# Fitting a minibinder to a DUF1491 family protein

This site on a DUF1491 family protein from Alphaproteobacteria mixes nonpolar side chains and exposed backbone with many charged groups. A binder must cover the greasy surface while compensating the polar atoms it cuts off from water.

Target sequence: MRLKSSIWVSAYLRRCQSEGVFGAVSRRGAEEAGAVFVKVVLPDRTAMLYAPAPQTAYDDDRPFERVFAPVSAEPQPESAVDERLAREIRFDPDIWIVETEDRAGRHFLDLAKTG

Starting minibinder, 93 residues: MEEAVERLRELARSEEEPSEEEIAFVARFLLRNPKIEAEEGLEGVVIDVQRDPSVSLENALAALRLLRRLAAKSSEEEKEAFFARLEELARRQ

Here is the predicted structure of the unmutated complex.
Amino acid sequence: MRLKSSIWVSAYLRRCQSEGVFGAVSRRGAEEAGAVFVKVVLPDRTAMLYAPAPQTAYDDDRPFERVFAPVSAEPQPESAVDERLAREIRFDPDIWIVETEDRAGRHFLDLAKTG
Amino acid sequence: MEEAVERLRELARSEEEPSEEEIAFVARFLLRNPKIEAEEGLEGVVIDVQRDPSVSLENALAALRLLRRLAAKSSEEEKEAFFARLEELARRQ
Repeated sequence: MRLKSSIWVSAYLRRCQSEGVFGAVSRRGAEEAGAVFVKVVLPDRTAMLYAPAPQTAYDDDRPFERVFAPVSAEPQPESAVDERLAREIRFDPDIWIVETEDRAGRHFLDLAKTG
Repeated sequence: MEEAVERLRELARSEEEPSEEEIAFVARFLLRNPKIEAEEGLEGVVIDVQRDPSVSLENALAALRLLRRLAAKSSEEEKEAFFARLEELARRQ
């Protein structure tokens, strides 16, 4: 059983706040099943973008977690990240965008395995 | 409260670097209005800082920067809807 997107996003923002990381929903998506993208803003007008990773099966040990993958290996200009998000919105208007800002680029996402 | 929301709207529309006093105003606004959300305008933004008396000036500045980025990409109609909704939410506090 997977959490509704709205509930997952709310819980994620509470986690960010508990760690002292600013976070906000910059775009509300479909409440139950909207895909979630996470933008982590850095001080030099760059950002990392994390997109939903494909899941081959639900993890029996952690059934409520979403898995993410970075869109790029390195931070990109925030304008380029925003252009990418605009394209994602045009393709799927149901997506959520969560935006956080942290000097060290911290996030609390589960990332897909490499390789 | 309507005056505070109008001041925030003016700050969100500005392209000038905010002063320390303006950043302090945003911090006080967030402490009084710890959850800001809208269904429309600025693409349904939600800012939820919880009622933490330690809301930093750094977090207030980050929130203002987000609002400015969203405002720059929004139509006048979307911005008006957002601030009208924000006035409504603030009156409940």

All structures and binding outcomes here are computed, and none has been measured. The starting design, which cannot be placed reliably on the target, is the first reference; each step alters the current reference and is compared with it.

## 1. Position 52

Changing aspartate 52 to tyrosine sends computed binding sharply up, and the variant becomes the reference. The binder now has a defined position, with this loop tyrosine against target Gln17, Val21 and Phe22 and hydrogen-bonded to the backbone of Val21 and Gly23. A ring with a polar tip probably suits this mixed surface better than a short acid.

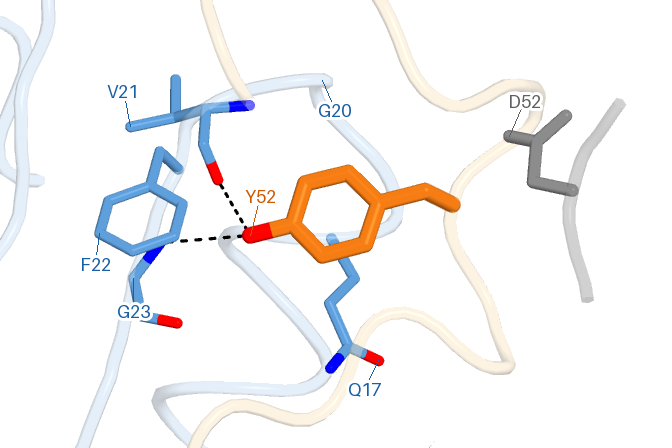
Aspartate 52 (gray, old binder overlaid on the new pose) to tyrosine (orange), with target Gln17, Val21, Phe22 and Gly23 (blue). Each close-up shows one of several predicted models, with close polar atoms joined by dashes; the text follows the consensus of the predictions, so the two can differ.

## 2. Position 1

With methionine 1 to glycine, computed binding goes far down. Binder Met1 has no persistent target contact, so the contacts do not explain why the variant's placement becomes uncertain.

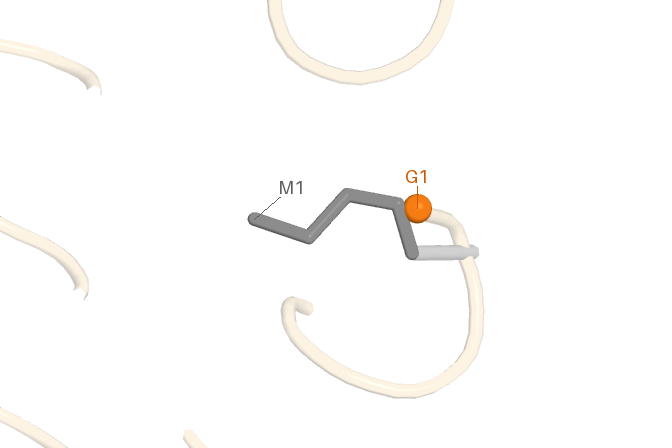
Methionine 1 to glycine, with no target residue near enough to draw.

## 3. Position 62

Alanine 62 to glycine lowers computed binding greatly. In the binder's third helix, Ala62 rests against target Phe22 and Glu101, whereas the variant has no dependable docking. Glycine removes the methyl group and may also loosen the helix.

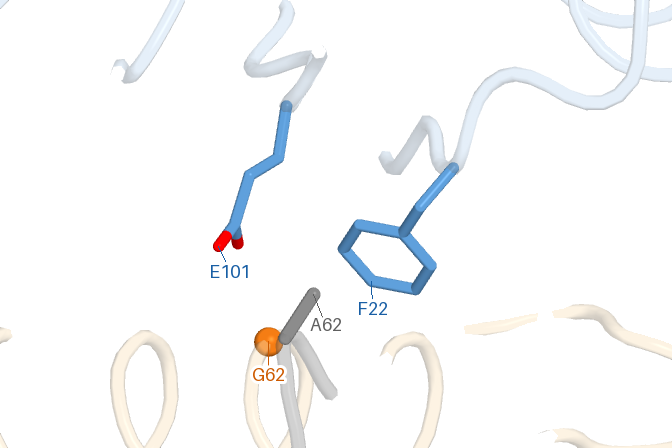
Alanine 62 to glycine, beside target Phe22 and Glu101.

## 4. Positions 59 and 66

Asparagine 59 to glutamate, with leucine 66 to tyrosine, takes computed binding steeply down. On the third helix, binder Asn59 lies against target Phe22, while Leu66 grazes Phe22, Ala24, Ser26 and Glu99. Charge beside the target's ring or crowding by tyrosine could explain why the variant cannot be placed reliably.

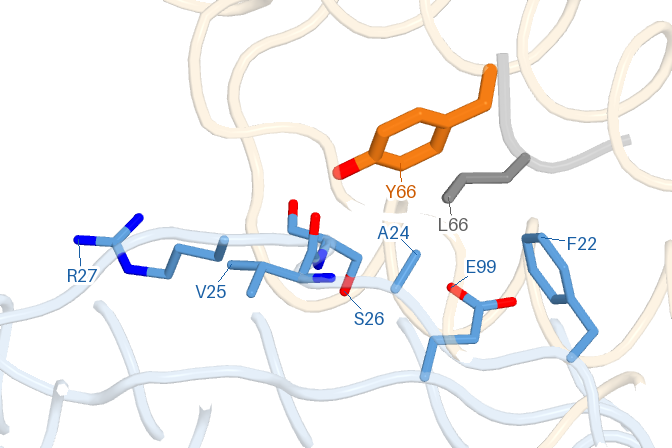
Leucine 66 to tyrosine, overlaid on the earlier pose, near target Phe22, Ala24, Ser26 and Glu99.

## 5. Positions 43 and 63

Computed binding drops heavily with glutamate 43 to tyrosine and alanine 63 to phenylalanine. The binder's loop residue Glu43 forms a salt bridge with target Arg27 and a backbone hydrogen bond with Arg28; tyrosine only brushes Val25. Position 63, on the third helix, still meets target Phe22, but the binder shifts, perhaps to accommodate the added bulk. Its Leu30 and Leu66 settle against Phe22, while Ala38 loses target Arg28 and Tyr52 loses Val21.

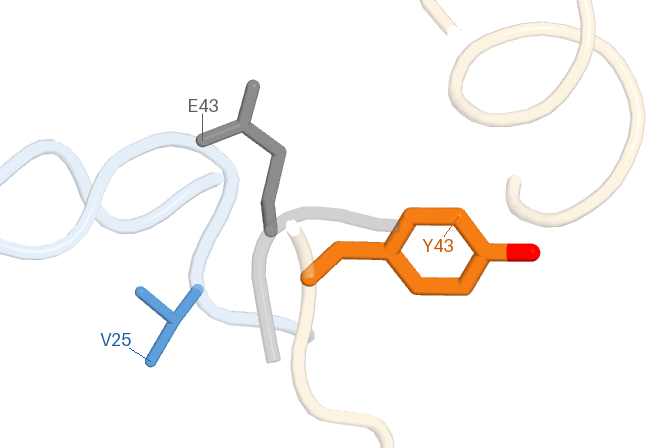
Glutamate 43 to tyrosine, with the old binder overlaid on the new pose, near target Val25.

## 6. Positions 51 and 58

Arginine 51 to tryptophan and glutamate 58 to tryptophan together drive computed binding far down. The binder's loop residue Arg51 lies along target Arg14 and Gln17, and its helical Glu58 pairs with target Arg103. Losing that salt bridge or adding large rings may be why no clear docking remains.

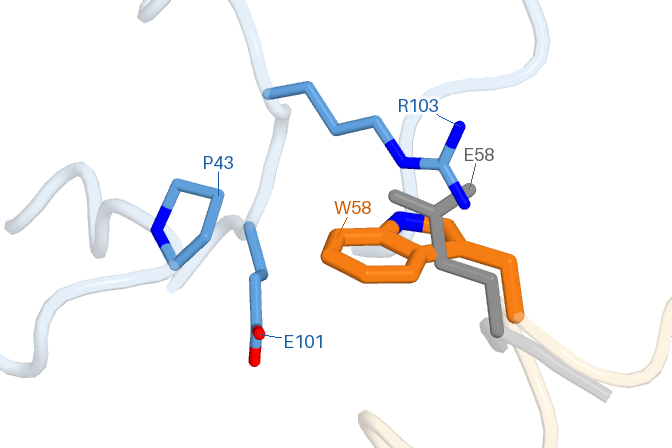
Glutamate 58 to tryptophan, near target Pro43, Glu101 and Arg103.

## 7. Positions 44 and 52

After glycine 44 to tryptophan and tyrosine 52 to histidine, computed binding falls sharply and the complex becomes uncertain. Binder Gly44 sits in a loop skimming target Val25 and Arg28, where tryptophan may not fit. Histidine may also fall short of the target backbone that Tyr52 reaches.

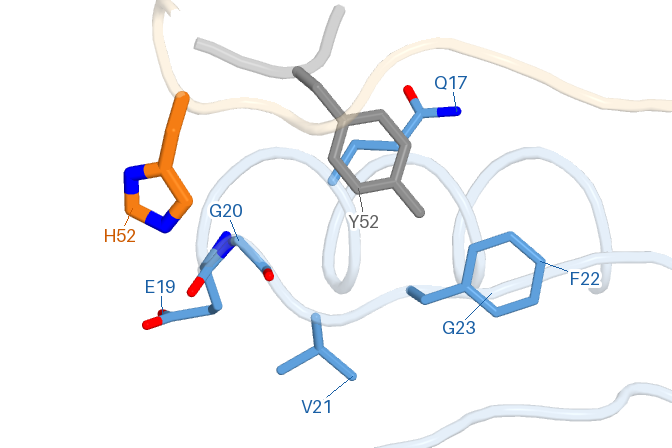
Tyrosine 52 to histidine, overlaid on the earlier pose, near target Gln17, Val21, Phe22 and Gly23.

## 8. Position 52

Tyrosine 52 to serine brings computed binding down by a wide margin. Serine makes only glancing contact with target Gln17, giving up the ring's packing and the hydrogen bonds to Val21 and Gly23. Binder Arg51 also loses its packing against target Arg14. A hydroxyl apparently needs the ring's reach and surface here.

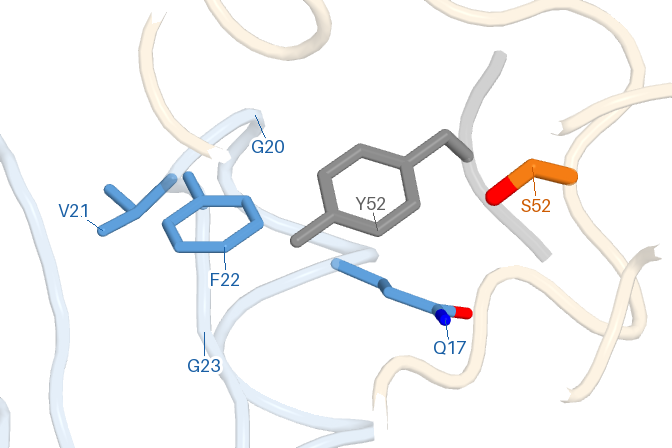
Tyrosine 52 to serine, with target Gln17, Val21, Phe22 and Gly23.

## 9. Position 37

Glutamate 37 to aspartate causes a large fall in computed binding. Glu37, in the binder's first strand, only just reaches target Arg28, yet the variant has no reliable placement. The charge is unchanged, so length or aspartate's weaker preference for strands may matter; the faint contact alone explains little.

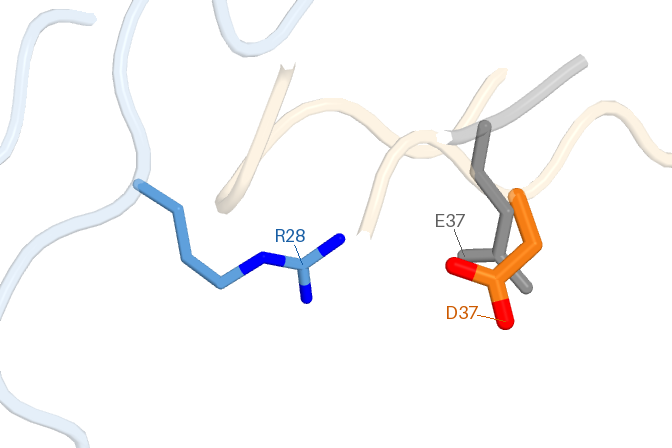
Glutamate 37 to aspartate, overlaid on the earlier pose, near target Arg28.

## 10. Positions 12 and 59

With alanine 12 to isoleucine and asparagine 59 to glutamine, computed binding goes far up, and both substitutions enter the reference. Position 12, in the first helix, has no lasting target contact either way, and Gln59 lies against target Phe22 as asparagine does.

Elsewhere, binder Arg51 gains a backbone hydrogen bond to target Gln17 and Arg69 a salt bridge with Asp82, while Arg65 approaches the like-charged target Arg45. Binder Asp48 loses its bond to Gln17, and Tyr52 its hold on Val21. A subtle reseating may underlie the gain, but neither substitution can be credited alone.

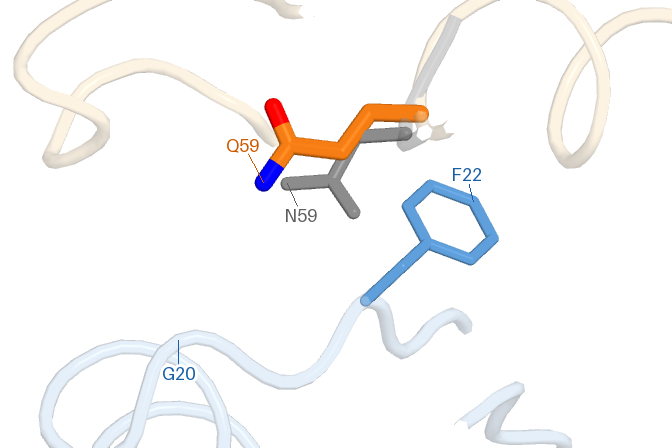
Asparagine 59 to glutamine, beside target Gly20 and Phe22.

## 11. Positions 1 and 70

Methionine 1 to glycine, with leucine 70 to lysine, moves computed binding up, and both are carried forward. On the third helix, Leu70 merely grazes target Ser26, whereas lysine lies against it and hydrogen-bonds to its side chain and backbone. Salt bridges from binder Glu43 to target Arg27 and from Arg69 to Asp82 disappear.

Position 1 still makes no regular contact. Since that substitution alone does badly in step 2, lysine is the likelier contributor, although the reference has changed in between.

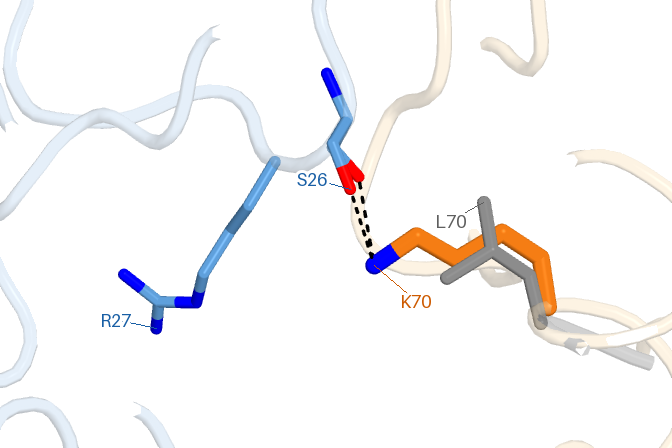
Leucine 70 to lysine, beside target Ser26 and Arg27.

## 12. Positions 42 and 69

Leucine 42 to lysine plus arginine 69 to glycine pushes computed binding steeply down. The binder's loop residue Leu42 brushes target Ser26; lysine instead meets Arg27, bonds to the Pro93 backbone and pairs with Asp94. However, glycine forfeits the third helix's salt bridges to target Glu78 and Glu99, and binder Ala38 and Glu43 lose their backbone bonds to Arg28. These losses seem to outweigh the new contacts.

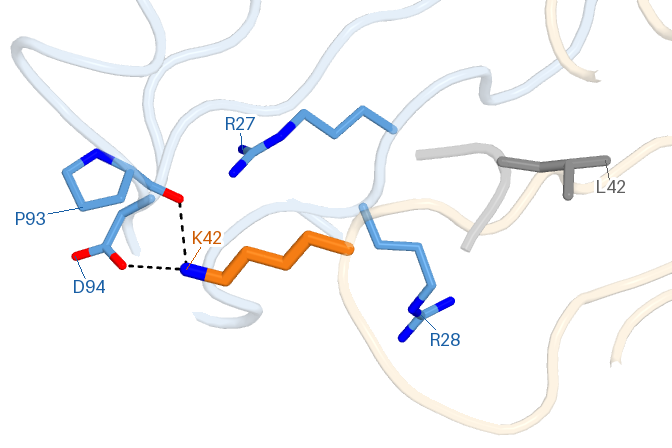
Leucine 42 to lysine, with the old binder overlaid on the new pose, near target Arg27, Arg28, Pro93 and Asp94.

## 13. Positions 51 and 58

Computed binding goes far down with arginine 51 to isoleucine and glutamate 58 to asparagine. Isoleucine stays against target Arg14 and Gln17 and removes a like-charge pairing, but lacks arginine's backbone bond to Gln17. Asn58 loses the salt bridge to target Arg103, and binder Ile47 comes off Phe22. As in step 6, either substitution could be responsible.

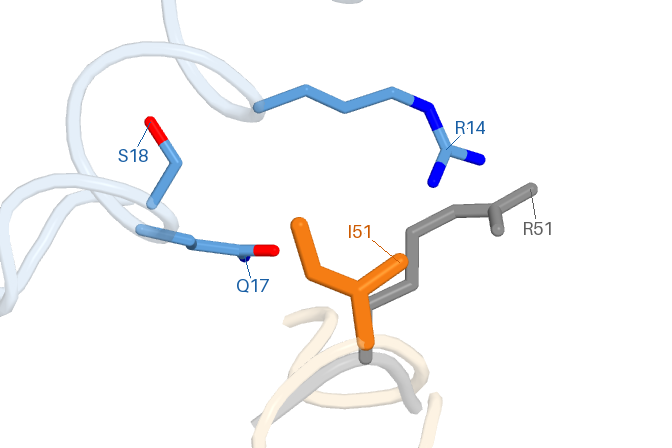
Arginine 51 to isoleucine, near target Arg14, Gln17 and Ser18.

## 14. Positions 52 and 65

Tyrosine 52 to glutamate, paired with arginine 65 to tyrosine, greatly reduces computed binding and leaves the docking unresolved. An acid replaces the ring that covers target Gln17 and Phe22 and bonds to Gly23. The third helix also gives up the charge that pairs with target Glu101. Any relief from repulsion by target Arg45 appears insufficient.

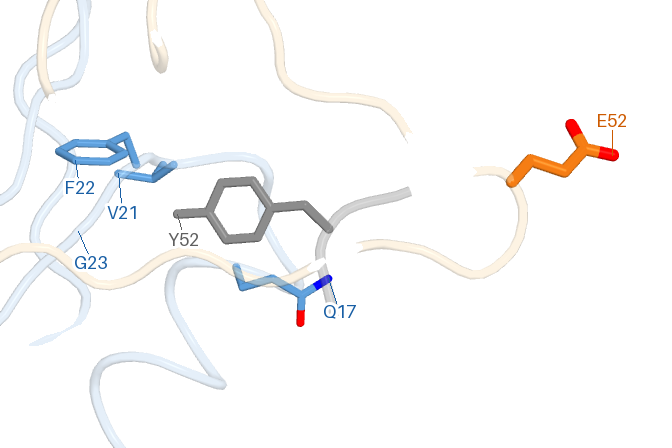
Tyrosine 52 to glutamate, overlaid on the earlier pose, near target Gln17, Val21, Phe22 and Gly23.

## 15. Positions 46 and 66

With valine 46 to aspartate and leucine 66 to threonine, computed binding plunges and no trustworthy placement remains. Val46, in the binder's second strand, lies against target Val25 and pairs with it backbone to backbone, while Leu66 rests on target Ser26. Aspartate generally suits strands less than valine, and threonine suits helices less than leucine, so either could disturb the fit.

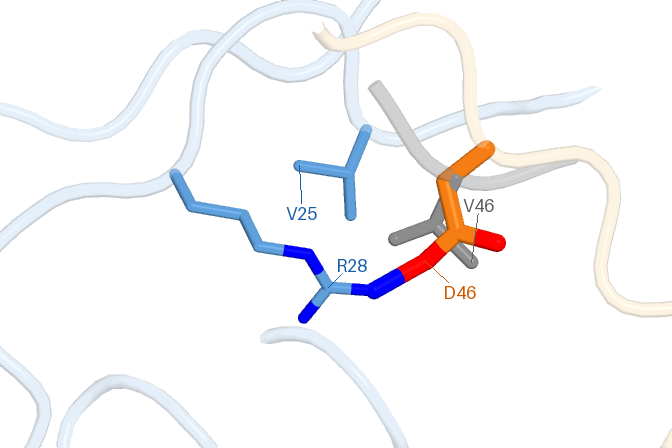
Valine 46 to aspartate, beside target Val25 and Arg28.

## 16. Positions 43 and 63

Glutamate 43 to valine and alanine 63 to valine send computed binding sharply down, leaving the binder's position in doubt. In the reference, Glu43 lies along target Arg27 and bonds to the Arg28 backbone, and Ala63 meets target Phe22. Branched valine might distort the loop or crowd the helix contact.

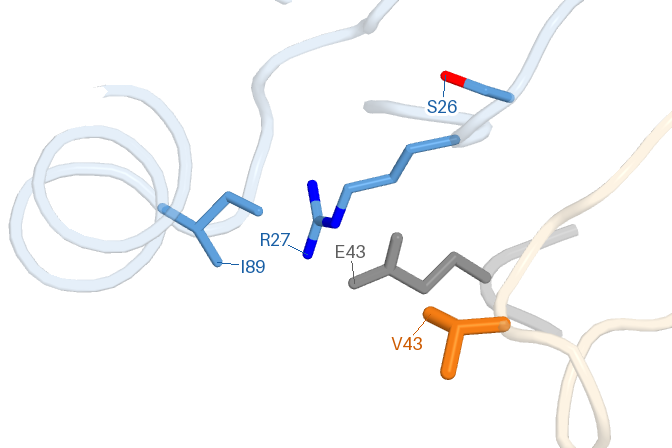
Glutamate 43 to valine, near target Ser26, Arg27 and Ile89.

## 17. Position 63

Alanine 63 to isoleucine takes computed binding far down. Isoleucine still meets target Phe22, but binder Ile47 loses that ring, Ala62 loses target Glu101, and Ala38 loses its bond to Arg28. Extra bulk probably pries neighbouring contacts apart, consistent with the phenylalanine and valine variants.

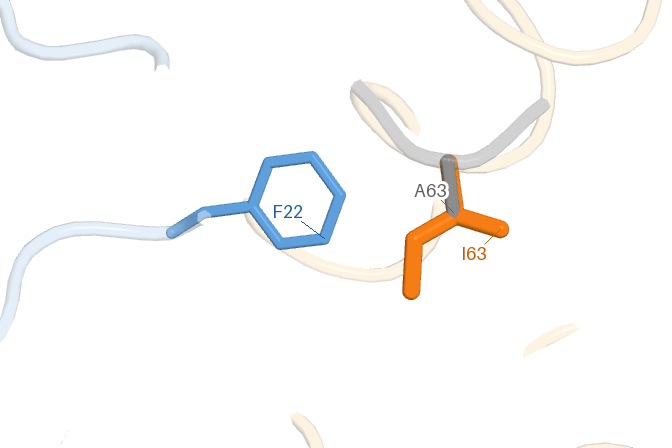
Alanine 63 to isoleucine, beside target Phe22.

## The resulting design and the target's preferences

The best design comes from step 11, with a confidently modelled interface and computed binding far above the start. It carries methionine 1 to glycine, alanine 12 to isoleucine, aspartate 52 to tyrosine, asparagine 59 to glutamine and leucine 70 to lysine.

Final sequence: GEEAVERLRELIRSEEEPSEEEIAFVARFLLRNPKIEAEEGLEGVVIDVQRYPSVSLEQALAALRLLRRKAAKSSEEEKEAFFARLEELARRQ

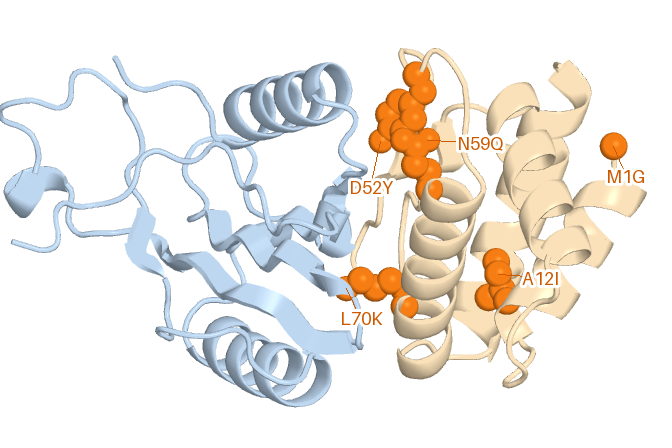
The final complex, with the target pale blue, the binder pale orange and side chains that differ from the start as orange spheres.

The predictions favor enclosing target Phe22 with binder Ile47, Tyr52, Gln59, Ala62 and Ala63. Single substitutions give the clearest support to tyrosine at 52, alanine at 62 and 63, and glutamate at 37, which pairs with target Arg28 in the final model.

Less directly, they favor nonpolar Val46 against target Val25, a hydrogen-bond donor such as Lys70 facing Ser26, and a loop whose Ala38, Glu43 and Gly44 backbones hold target Arg28. Complementary charges complete the interface: binder Glu17, Glu58 and Arg65 meet target Arg45, Arg103 and Glu101 respectively, and Arg69 meets target Glu78 and Glu99.

The predictions argue against small or acidic residues at 52, glycine at 62, bulk at 63, a shorter acid at 37, and new contacts that come at the expense of the backbone bonds to target Arg28.